User: The target is a DUF2147 domain-containing protein from Hyphomicrobiales.

Target sequence: MFRTAFLVAAISLAALPAFAEDVNTIEGQYTGSGEGDLTLDLTHIEDDRYSISINTVVPIEEEFMGCAGGIDGEVLLDKKGGNFFVENEMYDPEDDSPLNQRYCEIGLIFDGAGGVTLEERDGCLEYHGASCGFSGTLLHDAAGI

Starting binder: QKPPFYYEFRARFKLEKGREFALANLRKAYEALRPYLTEEQKEEFEDAIESAEEGYNVHLVIQ

Co-folded model of the target and the binder:
């Protein structure tokens, strides 16, 4: 008399975790150059929201000319980038001068490999000296961790 | 006599991290320029540093 026992083995499907580094590869400190020596700091808040700080420096060298600037706030970013806007405190809606911009705008473009390009657009003159700016290319300081 | 120079710092701070970077840059510039500054220019620089430490927007021009 043959007894057939069917053993049903429970197969655990272990999905490889998509680890936090992919989720948070944007966050952190970046260093680079362009319209000055550039630093960018991105701190994740929630969802697509980040706090952002950008600094530019042209060091005082043999020409005895220096320039610096800084701007901060919040930005919405995805893995491709985003646009950082700051409403200018000196904006006057009754003034139609081309220098009276409502917003400073800075574009961020991620390359997917720890690099970011910053593109300063119009309206940012309140946040840096006349001979420097926020445009340039930066690399994540933790690239290769 | 001092060499000709021009320094301009202009920033807005709302976050502690942004303020820390900007203060470091201001202090480095002050150290580099201090031997060439008049007493009035030193006061302007120090006032800008104090304003930045307190979180105010800063516009400093030294020439």
């Amino acid at each position: 008399m043959f007894r057939t026992a069917f053993l049903v083995a429970a197969i655990s499907l272990a999905a490889l975790p998509a680890f936090a580094e992919d989720v948070n590869t944007i966050e952190g400190q970046y260093t680079g150059s362009g319209e000055g020596d550039l630093t960018l700091d991105l701190t994740h808040i929630e969802d697509d929201r980040y706090s952002i700080s950008i600094n530019t420096v042209v060091p005082i060298e043999e020409e005895f000319m220096g320039c610096a600037g800084g701007i901060d706030g919040e930005v919405l970013l995805d893995k491709k980038g985003g646009n950082f806007f700051v409403e200018n405190e000196m904006y006057d809606p009754e003034d139609d001068s081309p220098l009276n911009q409502r917003y400073c705008e800075i574009g961020l473009i991620f390359d997917g490999a720890g690099g970011v390009t910053l593109e300063e657009r119009d309206g940012c003159l309140e946040y840096h000296g006349a001979s420097c700016g926020f445009s340039g290319t930066l690399l994540h300081d933790a690239a290769g961790i | 006599q001092k060499p000709p120079f021009y320094y301009e710092f202009r920033a807005r701070f709302k976050l502690e991290k942004g303020r820390e970077f900007a203060l470091a840059n201001l202090r480095k510039a002050y150290e580099a320029l201090r031997p060439y500054l008049t007493e009035e220019q030193k006061e302007e620089f120090e006032d800008a540093i104090e304003s930045a430490e307190e979180g105010y927007n800063v516009h400093l021009v030294i020439q």

Reply: All structures and binding effects here are computed predictions rather than measurements.

User: What does F to M at binder position 21 do?

Reply: It is predicted to be tolerated, leaving the baseline unchanged. Both side chains rest against target N55 from the binder's first helix, so that contact apparently needs no aromatic ring.

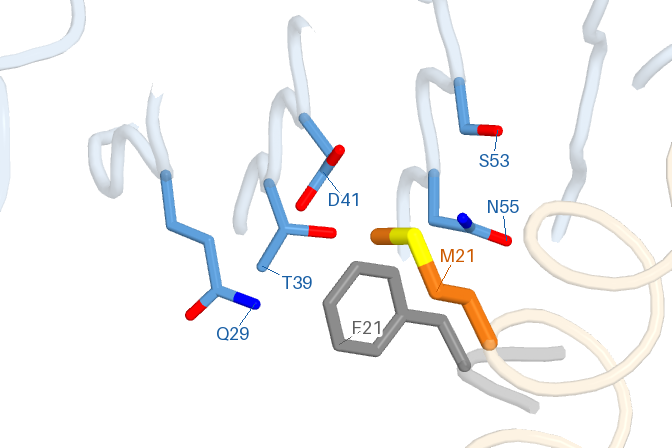
F (gray) to M (orange) at position 21, with target T39, S53 and N55 in blue. Dashes in these pictures mark polar contacts in a single prediction; the text counts only contacts that most of the models share.

User: What about R to V at position 12 with L to Y at 15?

Reply: This is predicted to be severely damaging. In the baseline, strand residue R12 pairs backbones with target G70 and touches Y127, while loop residue L15 holds target D72. The design has no reliable placement, and either edit could be responsible.

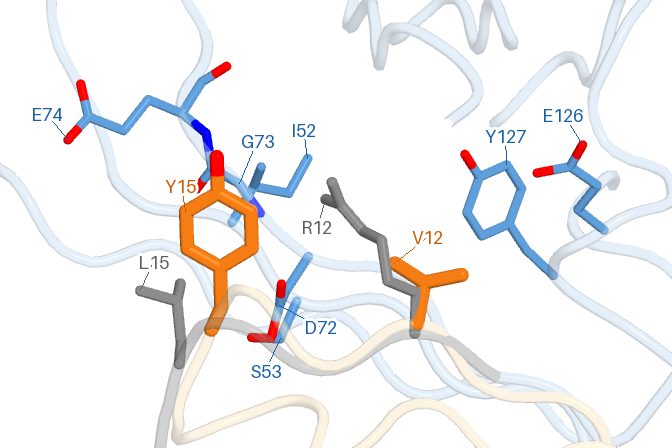
R to V at 12 and L to Y at 15, overlaid on the baseline pose, with target D72 and Y127.

User: And E to Y at position 8 with F to W at 9?

Reply: The pair is predicted to be very damaging. Binder E8 normally pairs with the backbone of target G66 and A68, and binder F9 touches that alanine. No convincing complex forms, perhaps because larger rings crowd the paired strands.

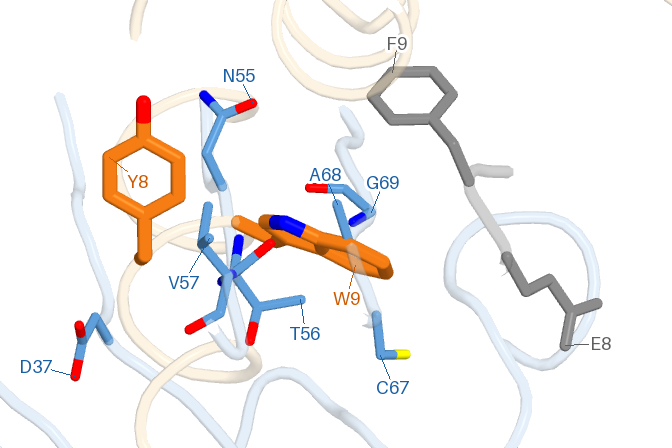
E to Y at 8 and F to W at 9, overlaid on the baseline pose, with target C67 and A68.

User: How do P to I at position 4 and F to N at 13 fare?

Reply: They are predicted to be highly damaging, leaving the binder's placement uncertain. The original loop residues only graze target F64 and D72, respectively, so contacts don't explain the loss.

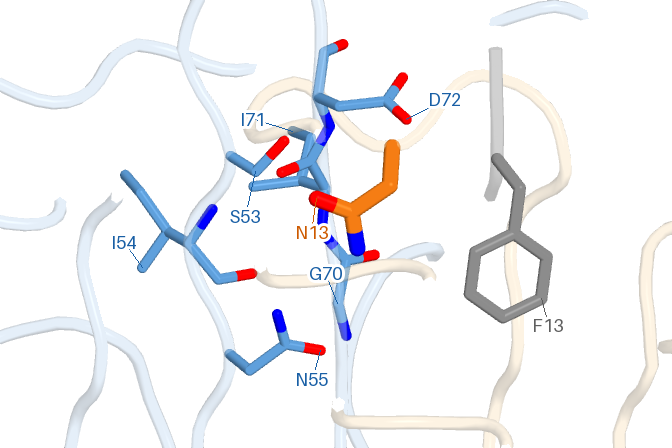
F to N at 13, overlaid on the baseline pose, with target I71 and D72.

User: What of E to R at position 8 with A to V at 22?

Reply: This design is predicted to be severely damaging, with no dependable pose. Binder E8 hydrogen-bonds to target A130's backbone, while helix residue A22 merely brushes target N55. Reversing the charge may disturb the former contact, but valine could also contribute.

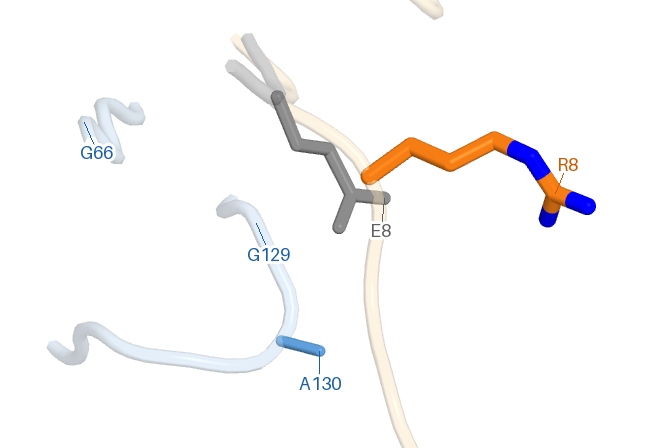
E to R at 8, overlaid on the baseline pose, with target G129 and A130.

User: And Y to Q at position 7 with G to Q at 18?

Reply: Together they are predicted to be very damaging. Binder Y7 lies against target I60 and G66, and binder G18 skims target S53, N55 and D72. Losing the ring or adding bulk to the helix might explain why no clear pose emerges.

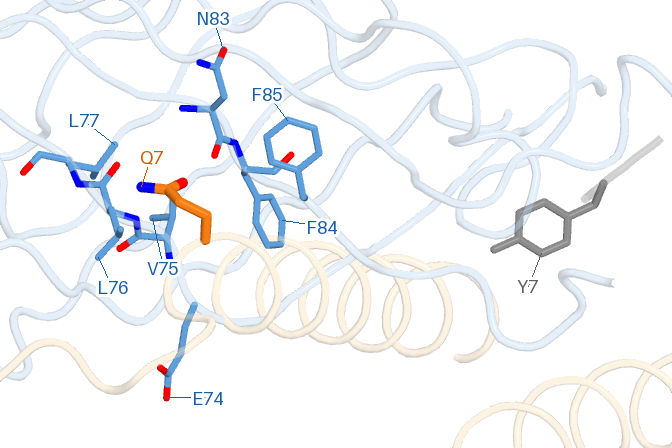
Y to Q at 7, overlaid on the baseline pose, with target V75, L76 and F84.

User: What about L to N at position 15 with F to K at 21?

Reply: These edits are predicted to be advantageous, and both enter the baseline. Binder N15 keeps leucine's contacts with target D72, and its polar amide suits a new hydrogen bond to target S53. Binder K21 reaches target T39 as well as N55. Neither edit can be credited alone.

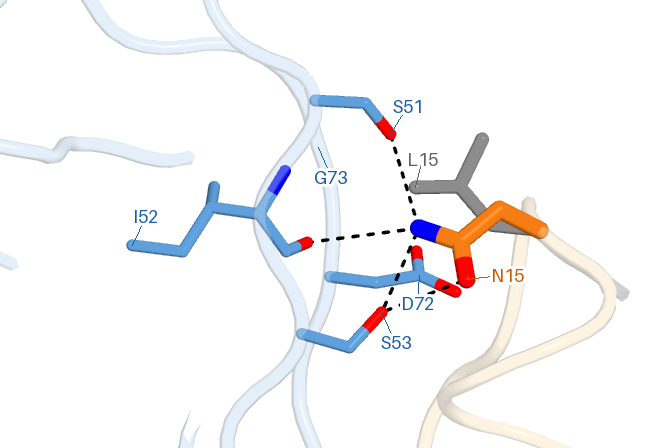
L to N at 15, with target S53 and D72.

User: What follows from F to S at position 5 with E to Q at 8?

Reply: The combination is predicted to be damaging. Binder Q8 preserves glutamate's contacts, but small S5 loses the ring's contact with target F64, as does binder Y36. That lost packing may outweigh gains elsewhere, including a salt bridge from binder R12 to target D72.

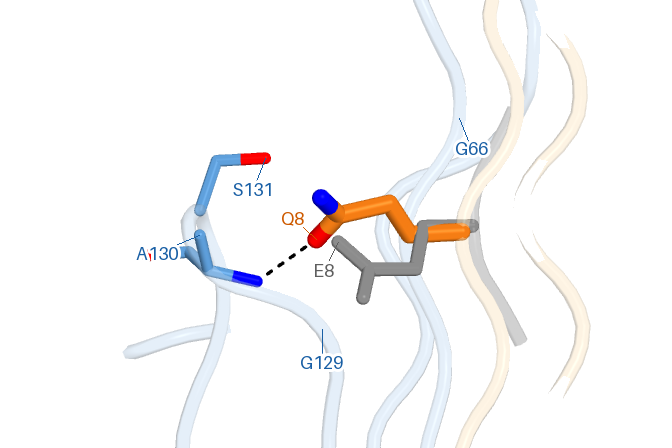
E to Q at 8, with target G66, G129 and A130.

User: And F to Y at position 13 with K to D at 17?

Reply: This is predicted to be highly damaging, without a trustworthy pose. Baseline K17 forms a salt bridge with target D41 and a hydrogen bond with T43, whereas binder F13 hardly meets target D72. Aspartate could repel D41, though its effect isn't isolated.

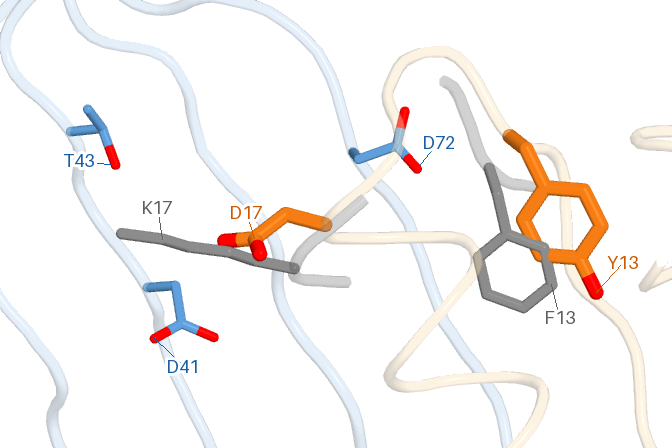
F to Y at 13 and K to D at 17, with target D41, T43 and D72.

User: How about F to M at position 9?

Reply: It is predicted to be advantageous and joins the baseline. Methionine still touches target A68, while binder R10 trades a hydrogen bond to target L125's backbone for packing against Y127. A flexible hydrophobic chain may fit more comfortably beside the paired strands.

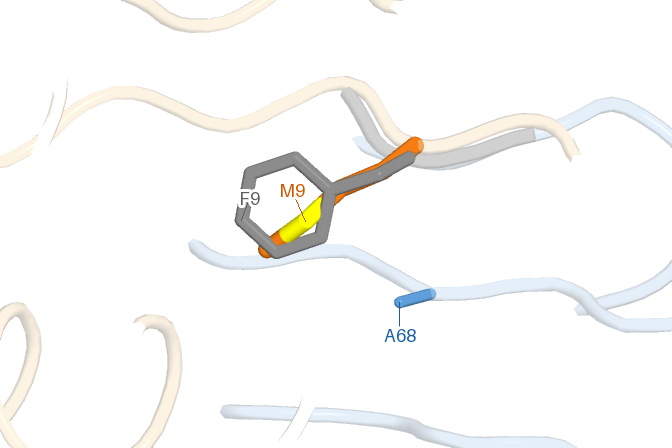
F to M at 9, with target A68.

User: And Y to W at position 6?

Reply: Tryptophan is predicted to be damaging. This strand position keeps its backbone bonds with target F64 and G66 but loses contact with M65, suggesting that the larger ring fits less well.

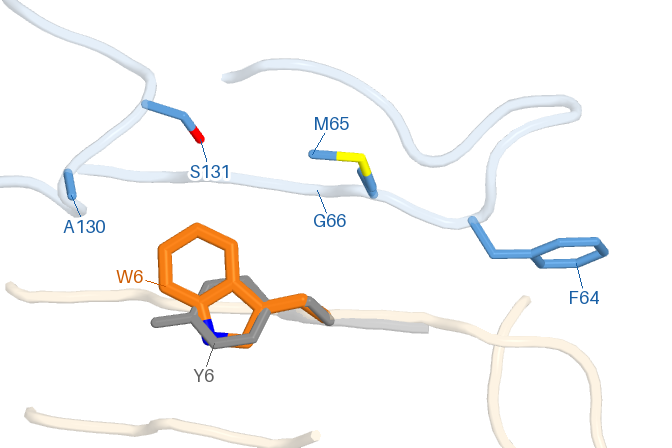
Y to W at 6, with target F64, M65 and G66.

User: What do P to I at position 3 and G to Q at 18 do?

Reply: They are predicted to be severely damaging, with no reliable placement. Binder P3 ordinarily rests on target F64. Both designs carrying Q18 lose their pose, hinting at crowding near target S53 and N55, but each includes another edit.

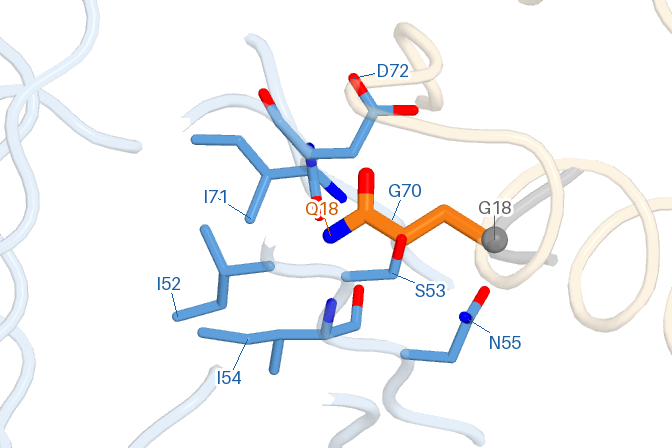
G to Q at 18, overlaid on the baseline pose, with target S53 and N55.

User: What about R to N at position 12?

Reply: That edit is predicted to be very damaging, leaving no credible complex. Baseline R12 bonds to the backbone of target G70 and D72 and lies against V86 and Y127. Asparagine is probably too short to cover that surface.

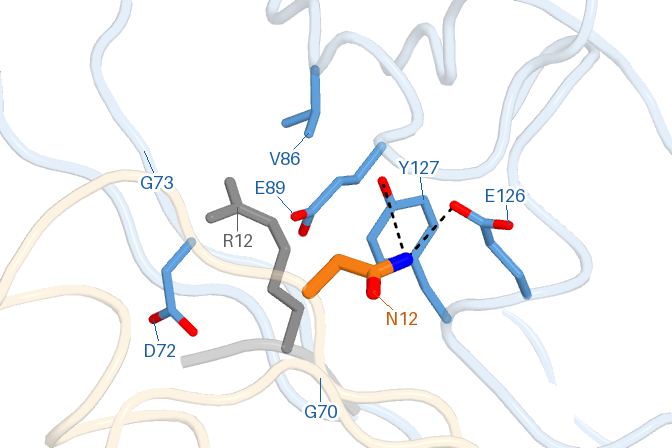
R to N at 12, with target D72, V86 and Y127.

User: And E to Q at position 8 with G to S at 18?

Reply: The design is predicted to be highly damaging, and its pose is unresolved. Binder Q8 retains its strand contacts when combined with S5, so suspicion falls on serine crowding target S53 and N55, although the baselines differ.

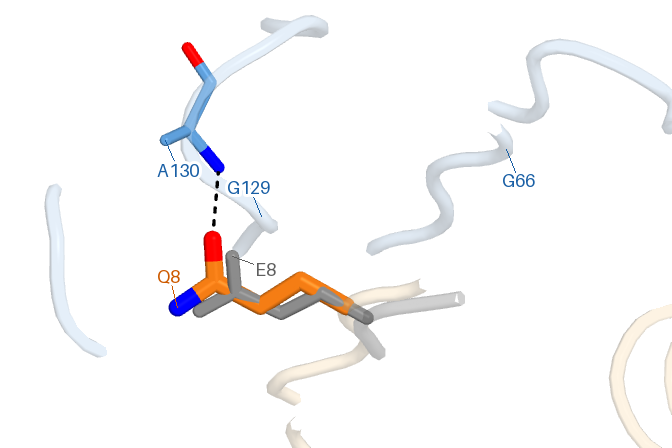
E to Q at 8, with target G66, G129 and A130.

User: How do R to M at position 12 and K to Y at 21 fare?

Reply: They are predicted to be damaging. Binder M12 preserves packing against target V86 and Y127, and binder Y21 gains a hydrogen bond to target D41. However, binder K17 loses its salt bridge to D41, and binder N15 its bond to target I52. These mixed changes give no clear cause.

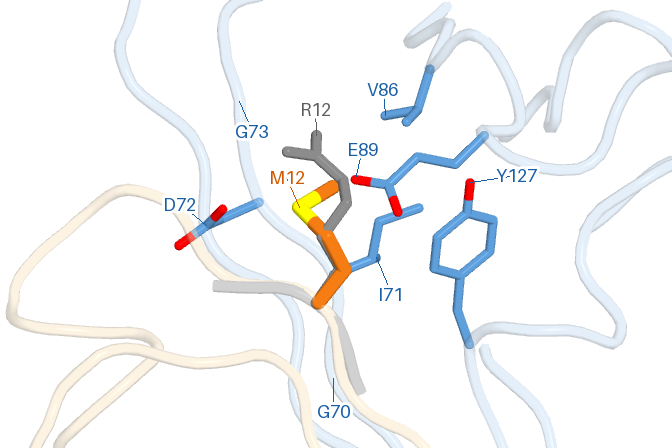
R to M at 12, with target D72, V86 and Y127.

User: What about K to F at position 21 with K to R at 28?

Reply: This pair is predicted to be advantageous and becomes the baseline. The restored F21 covers target T39, S53 and N55. Further along the helix, where K28 has no lasting contact, R28 touches target P59 and forms a salt bridge with E61. Binder R12 also gains one with target D72. These gains may offset the same K17 and N15 losses seen in the preceding design, though neither edit is isolated.

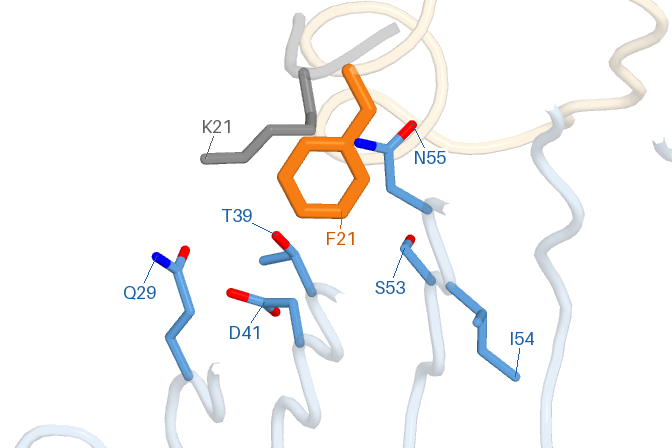
K to F at 21, with target T39, S53 and N55.

User: Which design is best overall, and what does this target want?

Reply: The latest baseline is best, predicted to bind far better than the start. It carries F to M at 9, L to N at 15 and K to R at 28.

Final binder: QKPPFYYEMRARFKNEKGREFALANLRRAYEALRPYLTEEQKEEFEDAIESAEEGYNVHLVIQ

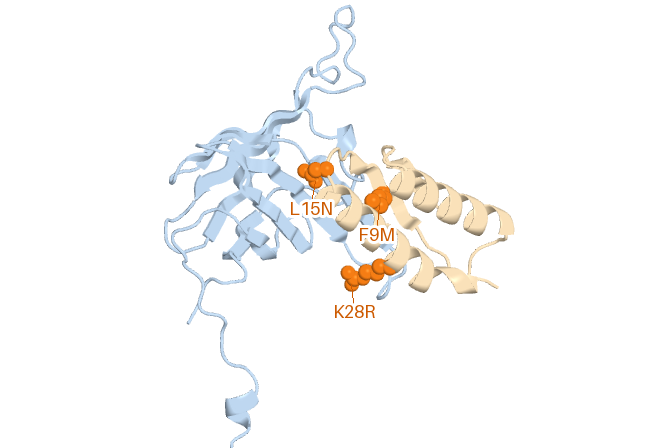
The final complex, with the target pale blue, the binder pale orange and side chains differing from the start as orange spheres.

The predictions favor a binder strand, positions 6 to 12, paired with the target's backbone from F64 to D72. Along it they prefer tyrosine over tryptophan at 6, flexible methionine at 9 and long arginine at 12, with glutamate retained at 8. Binder rings at 3, 5 and 36 cover target F64.

Less directly, paired edits support a hydrogen-bonding amide at 15, phenylalanine at 21, and positive side chains at 17 and 28 facing target D41 and E61. The predictions disfavor shortening R12 and, with the same caution about paired edits, enlarging G18, making 17 acidic, removing the ring at 5 or placing bulky residues at 8.